# Editing a minibinder against an odorant binding protein

The target was an odorant binding protein from Ditrysia.

Target sequence: MTRQQLKNSGKLMKKSCMPKNDVTEDDVGQIEQGKFLENRNVMCYIACIYTMTQVVKNNKLSYDAVIKQVDVMFPAEMRDAVKAAATYCKDVAKKYKDLCEASYWTAKCMYDFDAVNFVFP

Starting binder sequence: SREEAREIAREIYREATEAIDAGDHEGVFAVFEEKVGRARELKGDSDDPLLQAFLDFVEALKFLSRNMPLDTFAELLAAVIADDLSEFLNN

Here is the predicted structure of the unmutated complex.
């Protein structure tokens, strides 16, 4: 998958997840640039994106699913970097029973680890 | 032509919805595989950015149809038809 194809797929998922979680472009449009609002609707938006990419199993983030989906969704040149961030942050989700919170803090952890290679719609 | 793109979009909605209602995962992917082929033929050598955007749109749907659960994909399709396909259906 190319970077453009990743971006195009992200736009479609965003169109589904934004109204479902009652968020605006101002709320979620800069997550990729590190704007992580501590707002439950934003957290559930992030969980919605992860659910659509099949990295949520039994209402929990799955590290094994994340690693598998990186090979499906990301360009080859990004895969090692994205997997490294996911591996570094793999235990963050275990601190939370709530999928929205688990998703939010895992995404923020990955951004903080490697902002340059963090991609999020 | 744009009218041909609108016809393809209508077929996508009808055929994909029918396959989704039947629980036919392989059928849903097959619909998009066919429509990508038609969108690619429609674009051909054209430099029309609308036809390129339409092809990109159908290719993204094809990818997602295989890479998410069927009920999740159905929800996404309904949302994008209300928003993105209205441009093609009303033009």
């Amino acid at each position: 998958m190319t970077r453009q194809q990743l971006k195009n797929s992200g736009k479609l998922m965003k169109k589904s997840c934004m109204p479902k979680n009652d968020v605006t472009e101002d709320d979620v449009g800069q997550i990729e640039q590190g704007k992580f609002l501590e707002n439950r609707n934003v957290m559930c938006y992030i969980a919605c994106i992860y659910t659509m990419t099949q990295v949520v199993k039994n209402n929990k983030l799955s590290y094994d699913a994340v690693i598998k989906q990186v090979d499906v969704m990301f360009p080859a040149e990004m895969r090692d970097a994205v997997k490294a961030a996911a591996t570094y942050c793999k235990d963050v989700a275990k601190k939370y029973k709530d999928l929205c919170e688990a998703s939010y803090w895992t995404a923020k952890c990955m951004y903080d680890f490697d902002a340059v290679n963090f991609v999020f719609p | 032509s744009r009218e041909e793109a609108r016809e393809i979009a209508r077929e996508i909605y009808r055929e994909a919805t029918e396959a989704i209602d039947a629980g036919d995962h392989e059928g849903v992917f097959a619909v998009f595989e066919e429509k990508v082929g038609r969108a690619r033929e429609l674009k051909g050598d054209s430099d029309d950015p609308l036809l390129q955007a339409f092809l990109d749109f159908v290719e993204a749907l094809k990818f997602l149809s295989r890479n998410m659960p069927l009920d999740t994909f159905a929800e996404l399709l309904a949302a994008v038809i209300a928003d993105d396909l209205s441009e093609f259906l009303n033009n």

Every structure and every change in binding described here was computed, not measured.

## Trial 1: P49A

The takeaway for P49A was that predicted binding held steady. This position in the binder's third helix made no lasting contact with the target as either proline or alanine. Alanine frees the backbone from proline's ring, but that seemed to matter little here. The starting design remained the running best.

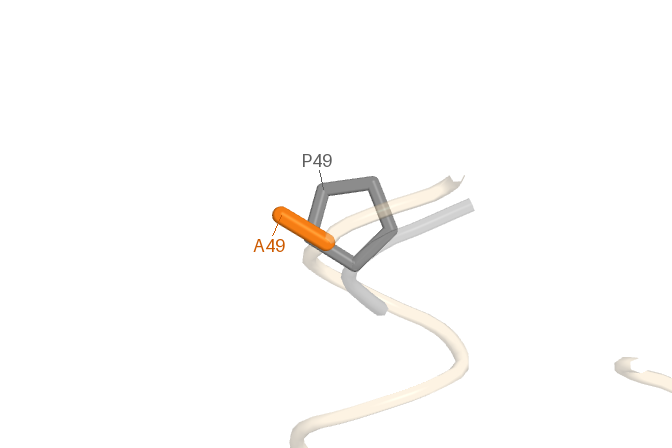
Close-up of P49A, with the old side chain in gray and the new one in orange; target residues, blue in these views, are too distant to appear. Only one of the repeated predictions is pictured each time, with dashes for its possible hydrogen bonds; the text follows the consensus of the predictions, so the two can differ.

## Trial 2: A60G and L61A

With A60G and L61A swapped in, the design ended up a weaker predicted binder. In helix 3, A60 had rested against the target's N8 and L12, and L61 had also leaned on L12. The edited binder could not be placed on the target with confidence.

Both edits removed nonpolar surface next to a target leucine, and glycine also tends to loosen helices. Either effect could explain the loss, and both edits were dropped.

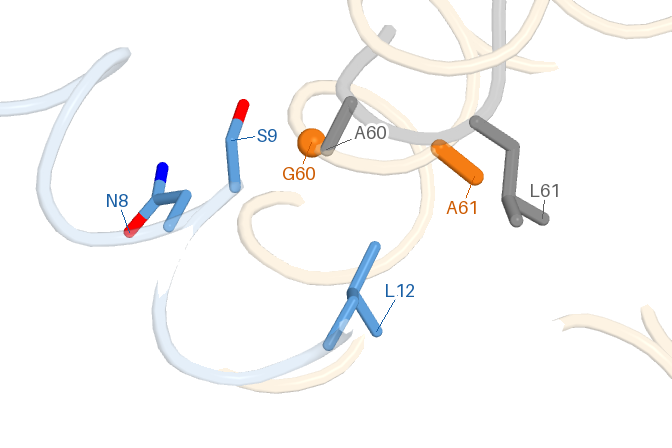
A60G and L61A beside target residues N8, S9 and L12.

## Trial 3: T72L and E75W

T72L with E75W was flagged in the prediction as probably looser than the running best. Both positions lie in the binder's fourth helix, where T72 had touched the target's M52 and E75 had formed a salt bridge with its K20. No reliable binding arrangement emerged for the variant.

Tryptophan cannot supply glutamate's negative charge, and the larger side chains may also have crowded the interface. Neither edit was kept.

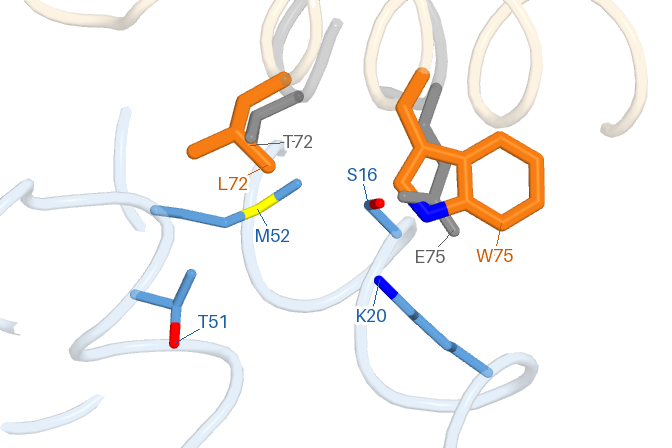
T72L and E75W with target residues S16, K20, T51 and M52.

## Trial 4: E75K

For E75K, the takeaway was that predicted binding deteriorated. Where glutamate had paired with the target's K20, lysine only grazed the target's S16. Farther along helix 4, the binder's D83 also lost its salt bridge to the target's K15.

This edit put a positive charge where a negative one had complemented a target lysine. Together with the tryptophan variant, it suggested that position 75 benefits from an acid. E75 stayed.

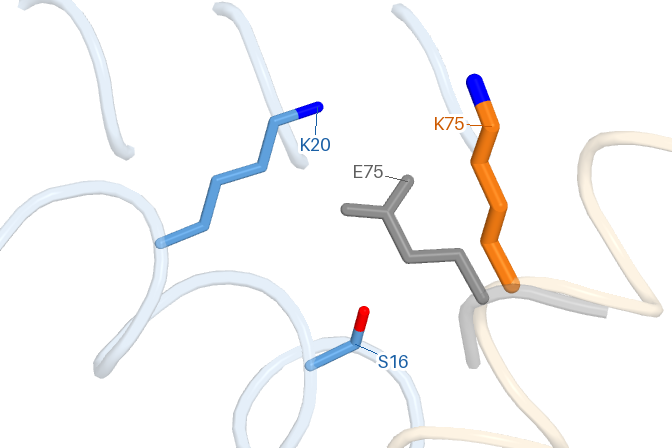
E75K near target residues S16 and K20.

## Trial 5: F63A

Swapping in F63A left the binder weaker in the prediction. From helix 3, the phenylalanine had reached the target's M1, V72 and M73. With alanine there, the position of the binder became uncertain.

Methionine and valine offer the kind of greasy surface that an aromatic ring covers well, and a methyl group probably could not span it. F63 was retained.

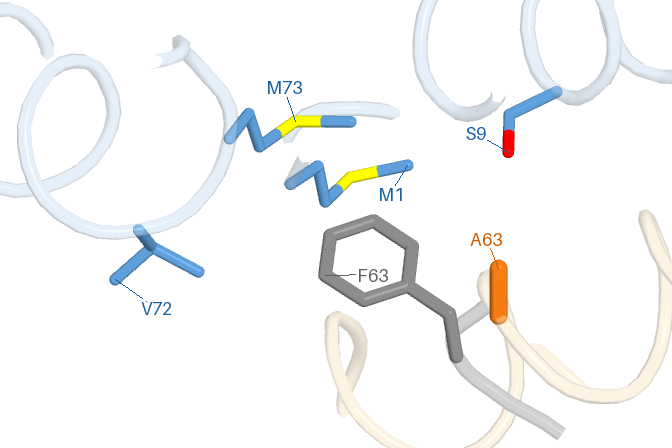
F63A with target residues M1, S9, V72 and M73.

## Trial 6: N67G and P69Q

The pair N67G and P69Q was modelled as probably looser than the running best. At the end of the binder's third helix, N67 had made a backbone hydrogen bond to the target's Q54, and glycine preserved it. In the following loop, P69 had nestled against Q54, whereas glutamine hardly reached it. The bridge from the binder's D83 to the target's K15 disappeared too.

Adding glycine and removing proline both allow more backbone movement, so this turn may have become too floppy. The pair was discarded.

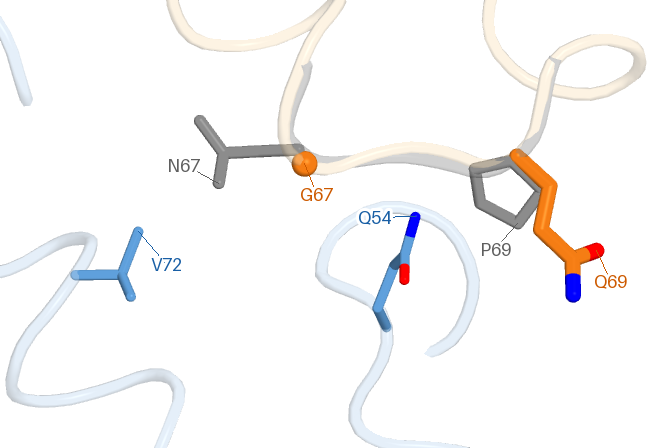
N67G and P69Q near target residues Q54 and V72.

## Trial 7: F29A, N67I and L89I

The takeaway for F29A, N67I and L89I was improved predicted binding. Binder position 67 traded its backbone hydrogen bond to the target's Q54 for contact between the isoleucine and the target's M73. Positions 29, in helix 2, and 89, in helix 4, had no persistent target contact before or after.

Extra nonpolar packing on a methionine already touched by the binder's F63 was a plausible explanation, though the other edits could have contributed through the fold. All three entered the new running best.

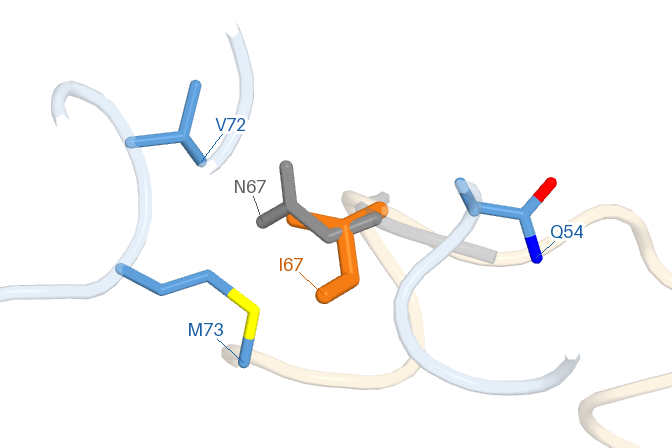
N67I with target residues Q54, V72 and M73.

## Trial 8: F57V, A79T and V80E

With F57V, A79T and V80E in place, the binder was predicted to be weaker. In helix 3, F57 had lain against the target's L12, which valine only brushed. In helix 4, threonine lost the contact A79 had made with the target's S16. V80 had touched the target's L12 and K15; glutamate gave up L12 but formed a salt bridge with K15 and a hydrogen bond to the backbone of S16.

Elsewhere, the binder's A60 gained contact with the target's S9 and its I67 made a backbone hydrogen bond to Q54, while its L76 lost the target's L12 and M13. The new polar bonds apparently did not repay the lost hydrophobic packing, though no single edit could be blamed. The set was rejected.

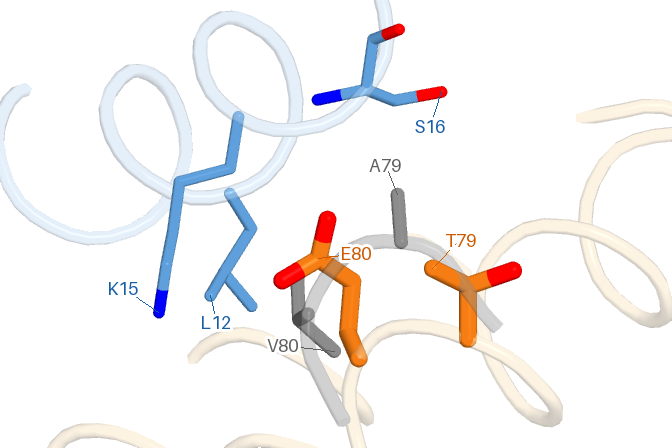
A79T and V80E beside target residues L12, K15 and S16.

## Trial 9: L61H and V80I

The design with L61H and V80I was predicted to bind more loosely than the running best. Histidine in helix 3 still touched the target's L12, as leucine had. Isoleucine in helix 4 also kept L12, but lacked valine's contact with the target's K15.

Histidine is a more polar partner for leucine, and isoleucine's extra carbon may have fitted less well. Touching the same residue need not mean packing equally well against it. Neither edit went forward.

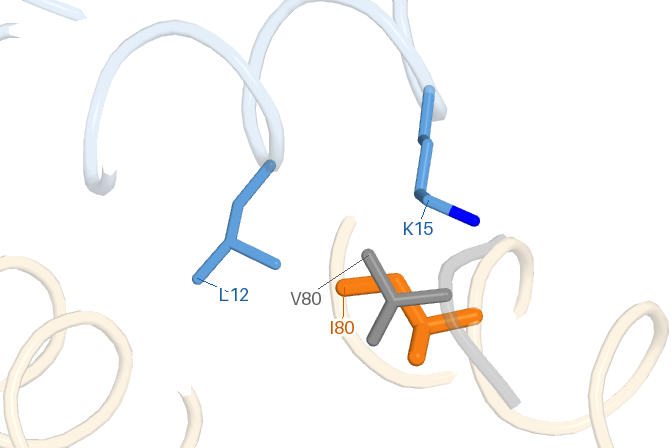
V80I next to target residues L12 and K15.

## Trial 10: D56T and A79Q

The takeaway for D56T and A79Q was a decline in predicted binding. In helix 3, threonine settled against the target's N8, which aspartate had only skimmed. In helix 4, glutamine replaced alanine's contact with the target's S16 with a hydrogen bond to the backbone of its K15. The binder's A60 shifted from the target's N8 to S9, and its I67 gained a backbone hydrogen bond to Q54.

Both larger residues tried at position 79 had lost S16, hinting that alanine fitted best, although neither was tested alone. The running best was unchanged.

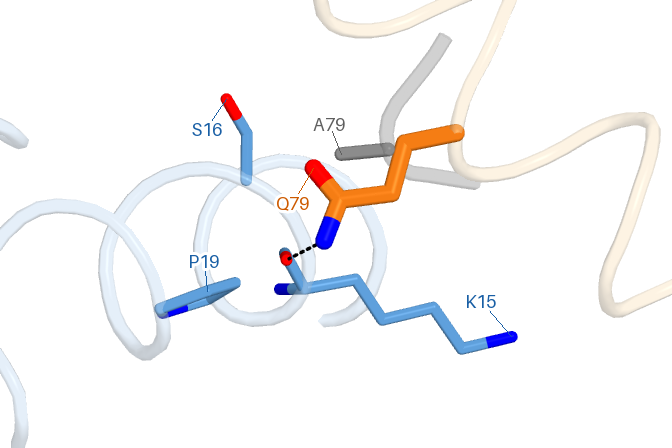
A79Q with target residues K15, S16 and P19.

## Trial 11: D47G

Swapping in D47G gave predicted binding much like that of the running best. This binder loop position had no stable contact with the target in either form. Losing a charge and gaining flexibility there made no evident difference, and the edit was not adopted in this trial.

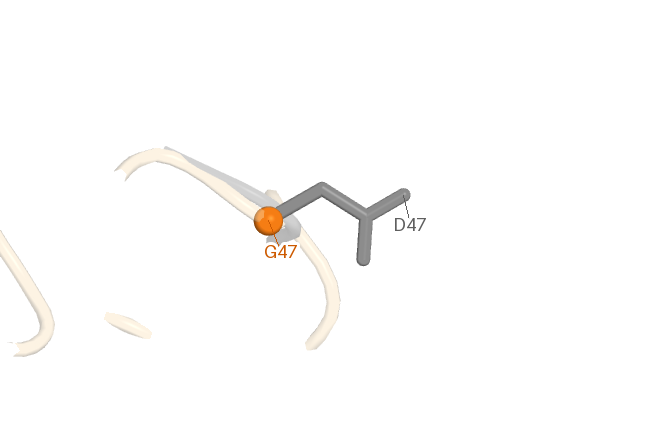
D47G, with no target residue near enough to be drawn.

## Trial 12: F57V and L77F

F57V with L77F was flagged in the prediction as probably tighter than the running best. Valine in helix 3 again made only glancing contact with the target's L12, where phenylalanine had packed. Position 77 in helix 4 made no sustained target contact as leucine or phenylalanine.

The contacts did not explain the gain. Removing a ring from one helix and adding one to its neighbor may have repacked the binder. Both edits were carried forward, so F57V had now appeared in both a losing and a winning combination.

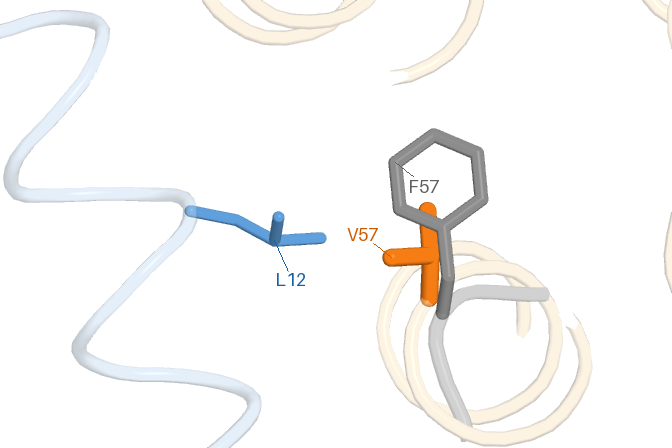
F57V beside target residue L12.

## Trial 13: A5L

For A5L, the takeaway was stronger predicted binding. Neither alanine nor leucine at this position in the binder's first helix held a contact with the target, so the interface offered no direct explanation. Leucine suits helices and has more nonpolar surface to bury, which might have steadied the fold. A5L joined the running best.

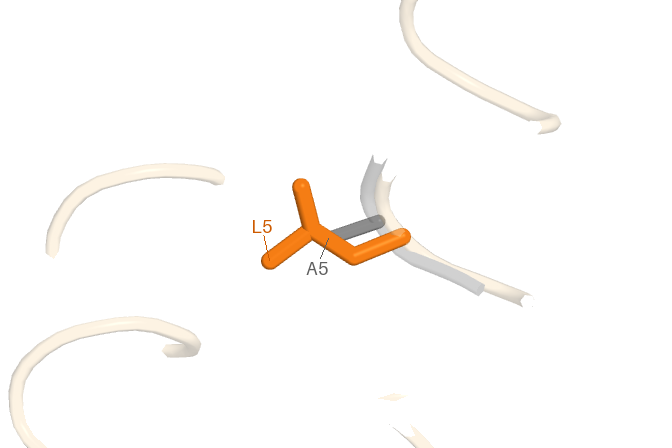
A5L, with no target residue within drawing range.

## Trial 14: D21E, D47G and P49A

Swapping in D21E, D47G and P49A produced a weaker predicted binder. These positions, in helix 1, a loop and helix 3 respectively, had no lasting target contacts before or after, leaving the decline unexplained.

D47G and P49A had each been neutral alone in earlier designs. Together they might have made the approach to helix 3 too flexible, but this trial could not separate that from an effect of D21E. The combination was dropped.

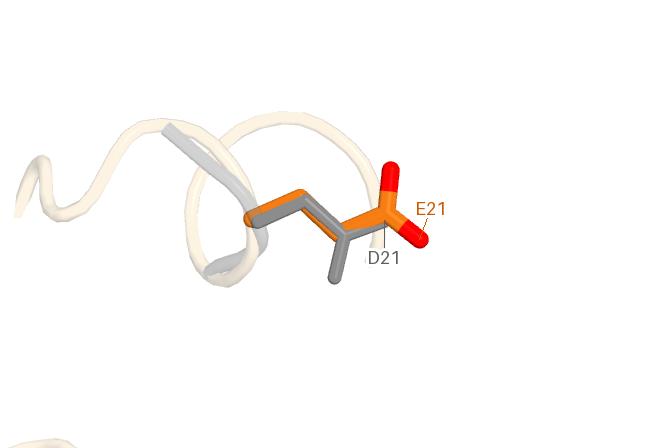
D21E, with no target residue close enough to show.

## Trial 15: D21E

D21E alone was flagged as probably indistinguishable from the running best in predicted binding. The edit lengthened a helix 1 side chain while keeping its charge, and neither version engaged the target consistently. It therefore seemed unlikely to have caused the previous decline by itself. The running best kept D21.

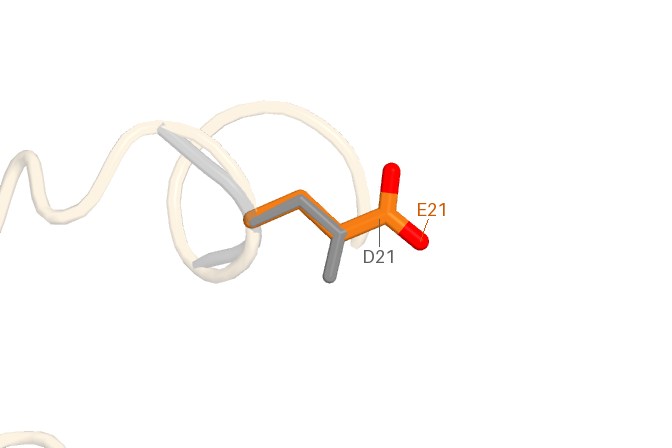
D21E on its own, again without nearby target residues.

## Trial 16: D47G and I81S

The takeaway for D47G and I81S was that predicted binding improved. Neither the binder's loop position 47 nor its helix 4 position 81 made steady contact with the target before or after, so any benefit was presumably indirect.

The earlier neutral result for D47G hinted at a role for the smaller, more polar serine. However, that test used a different background, and I81S was never tried alone. Both edits were kept.

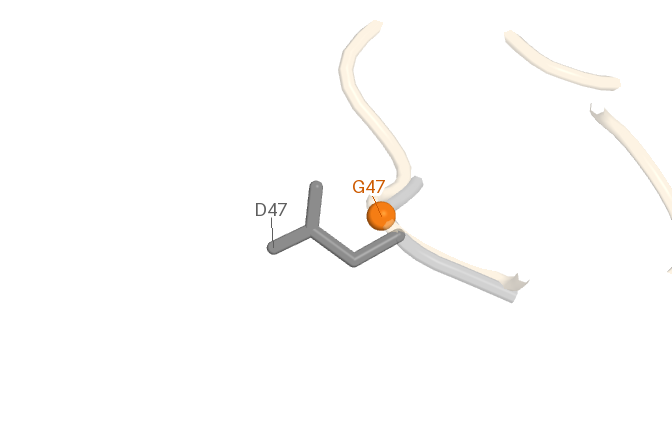
D47G, with no target residue close enough to appear.

## The final design

The design from trial 16 was the overall best, with far better predicted binding than the start and a confidently modelled interface. It carried A5L, F29A, D47G, F57V, N67I, L77F, I81S and L89I.

Final binder sequence: SREELREIAREIYREATEAIDAGDHEGVAAVFEEKVGRARELKGDSGDPLLQAFLDVVEALKFLSRIMPLDTFAELFAAVSADDLSEFINN

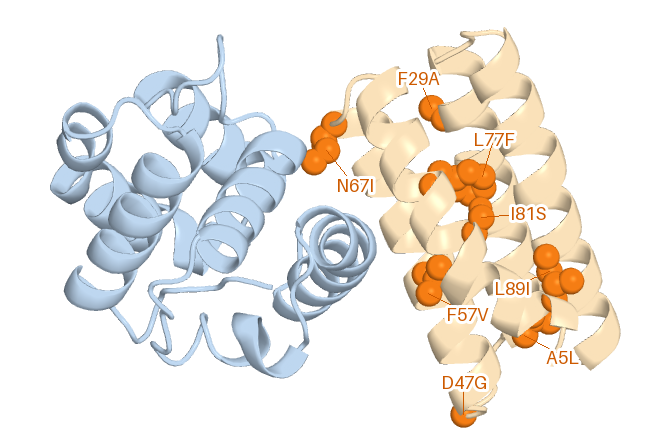
The final complex, with the target in pale blue, the binder in pale orange and side chains that differ from the start as orange spheres.

## What this target wants from a binder

The predictions favored a hydrophobic center built from helices 3 and 4 and their connecting loop. The binder's A60, L61, L64, L76 and V80 gathered around the target's L12, while its L64, M68, T72 and L76 between them covered the target's M13 and M52. Beside this patch, the target's V72 and M73 appeared to need a large nonpolar partner at binder position 63, supplied by phenylalanine, with I67 adding cover on M73.

At the edge, the predictions favored acids facing the target's lysines: binder E75 for K20, and D83 and D84 for K15. The best design also kept a small A79 against the target's S16, a rigid P69 against its Q54 and D56 against its N8, though these were only varied alongside other edits.

The clearest things to avoid were shrinking F63 and reversing the charge at 75. Combinations that trimmed or added polarity to positions 60, 61 or 80, enlarged 79, or loosened the turn at 67 to 69 were also disfavored, even when some made new polar bonds. Every predicted gain included an edit with no steady target contact, so the rest of the binder deserves attention too.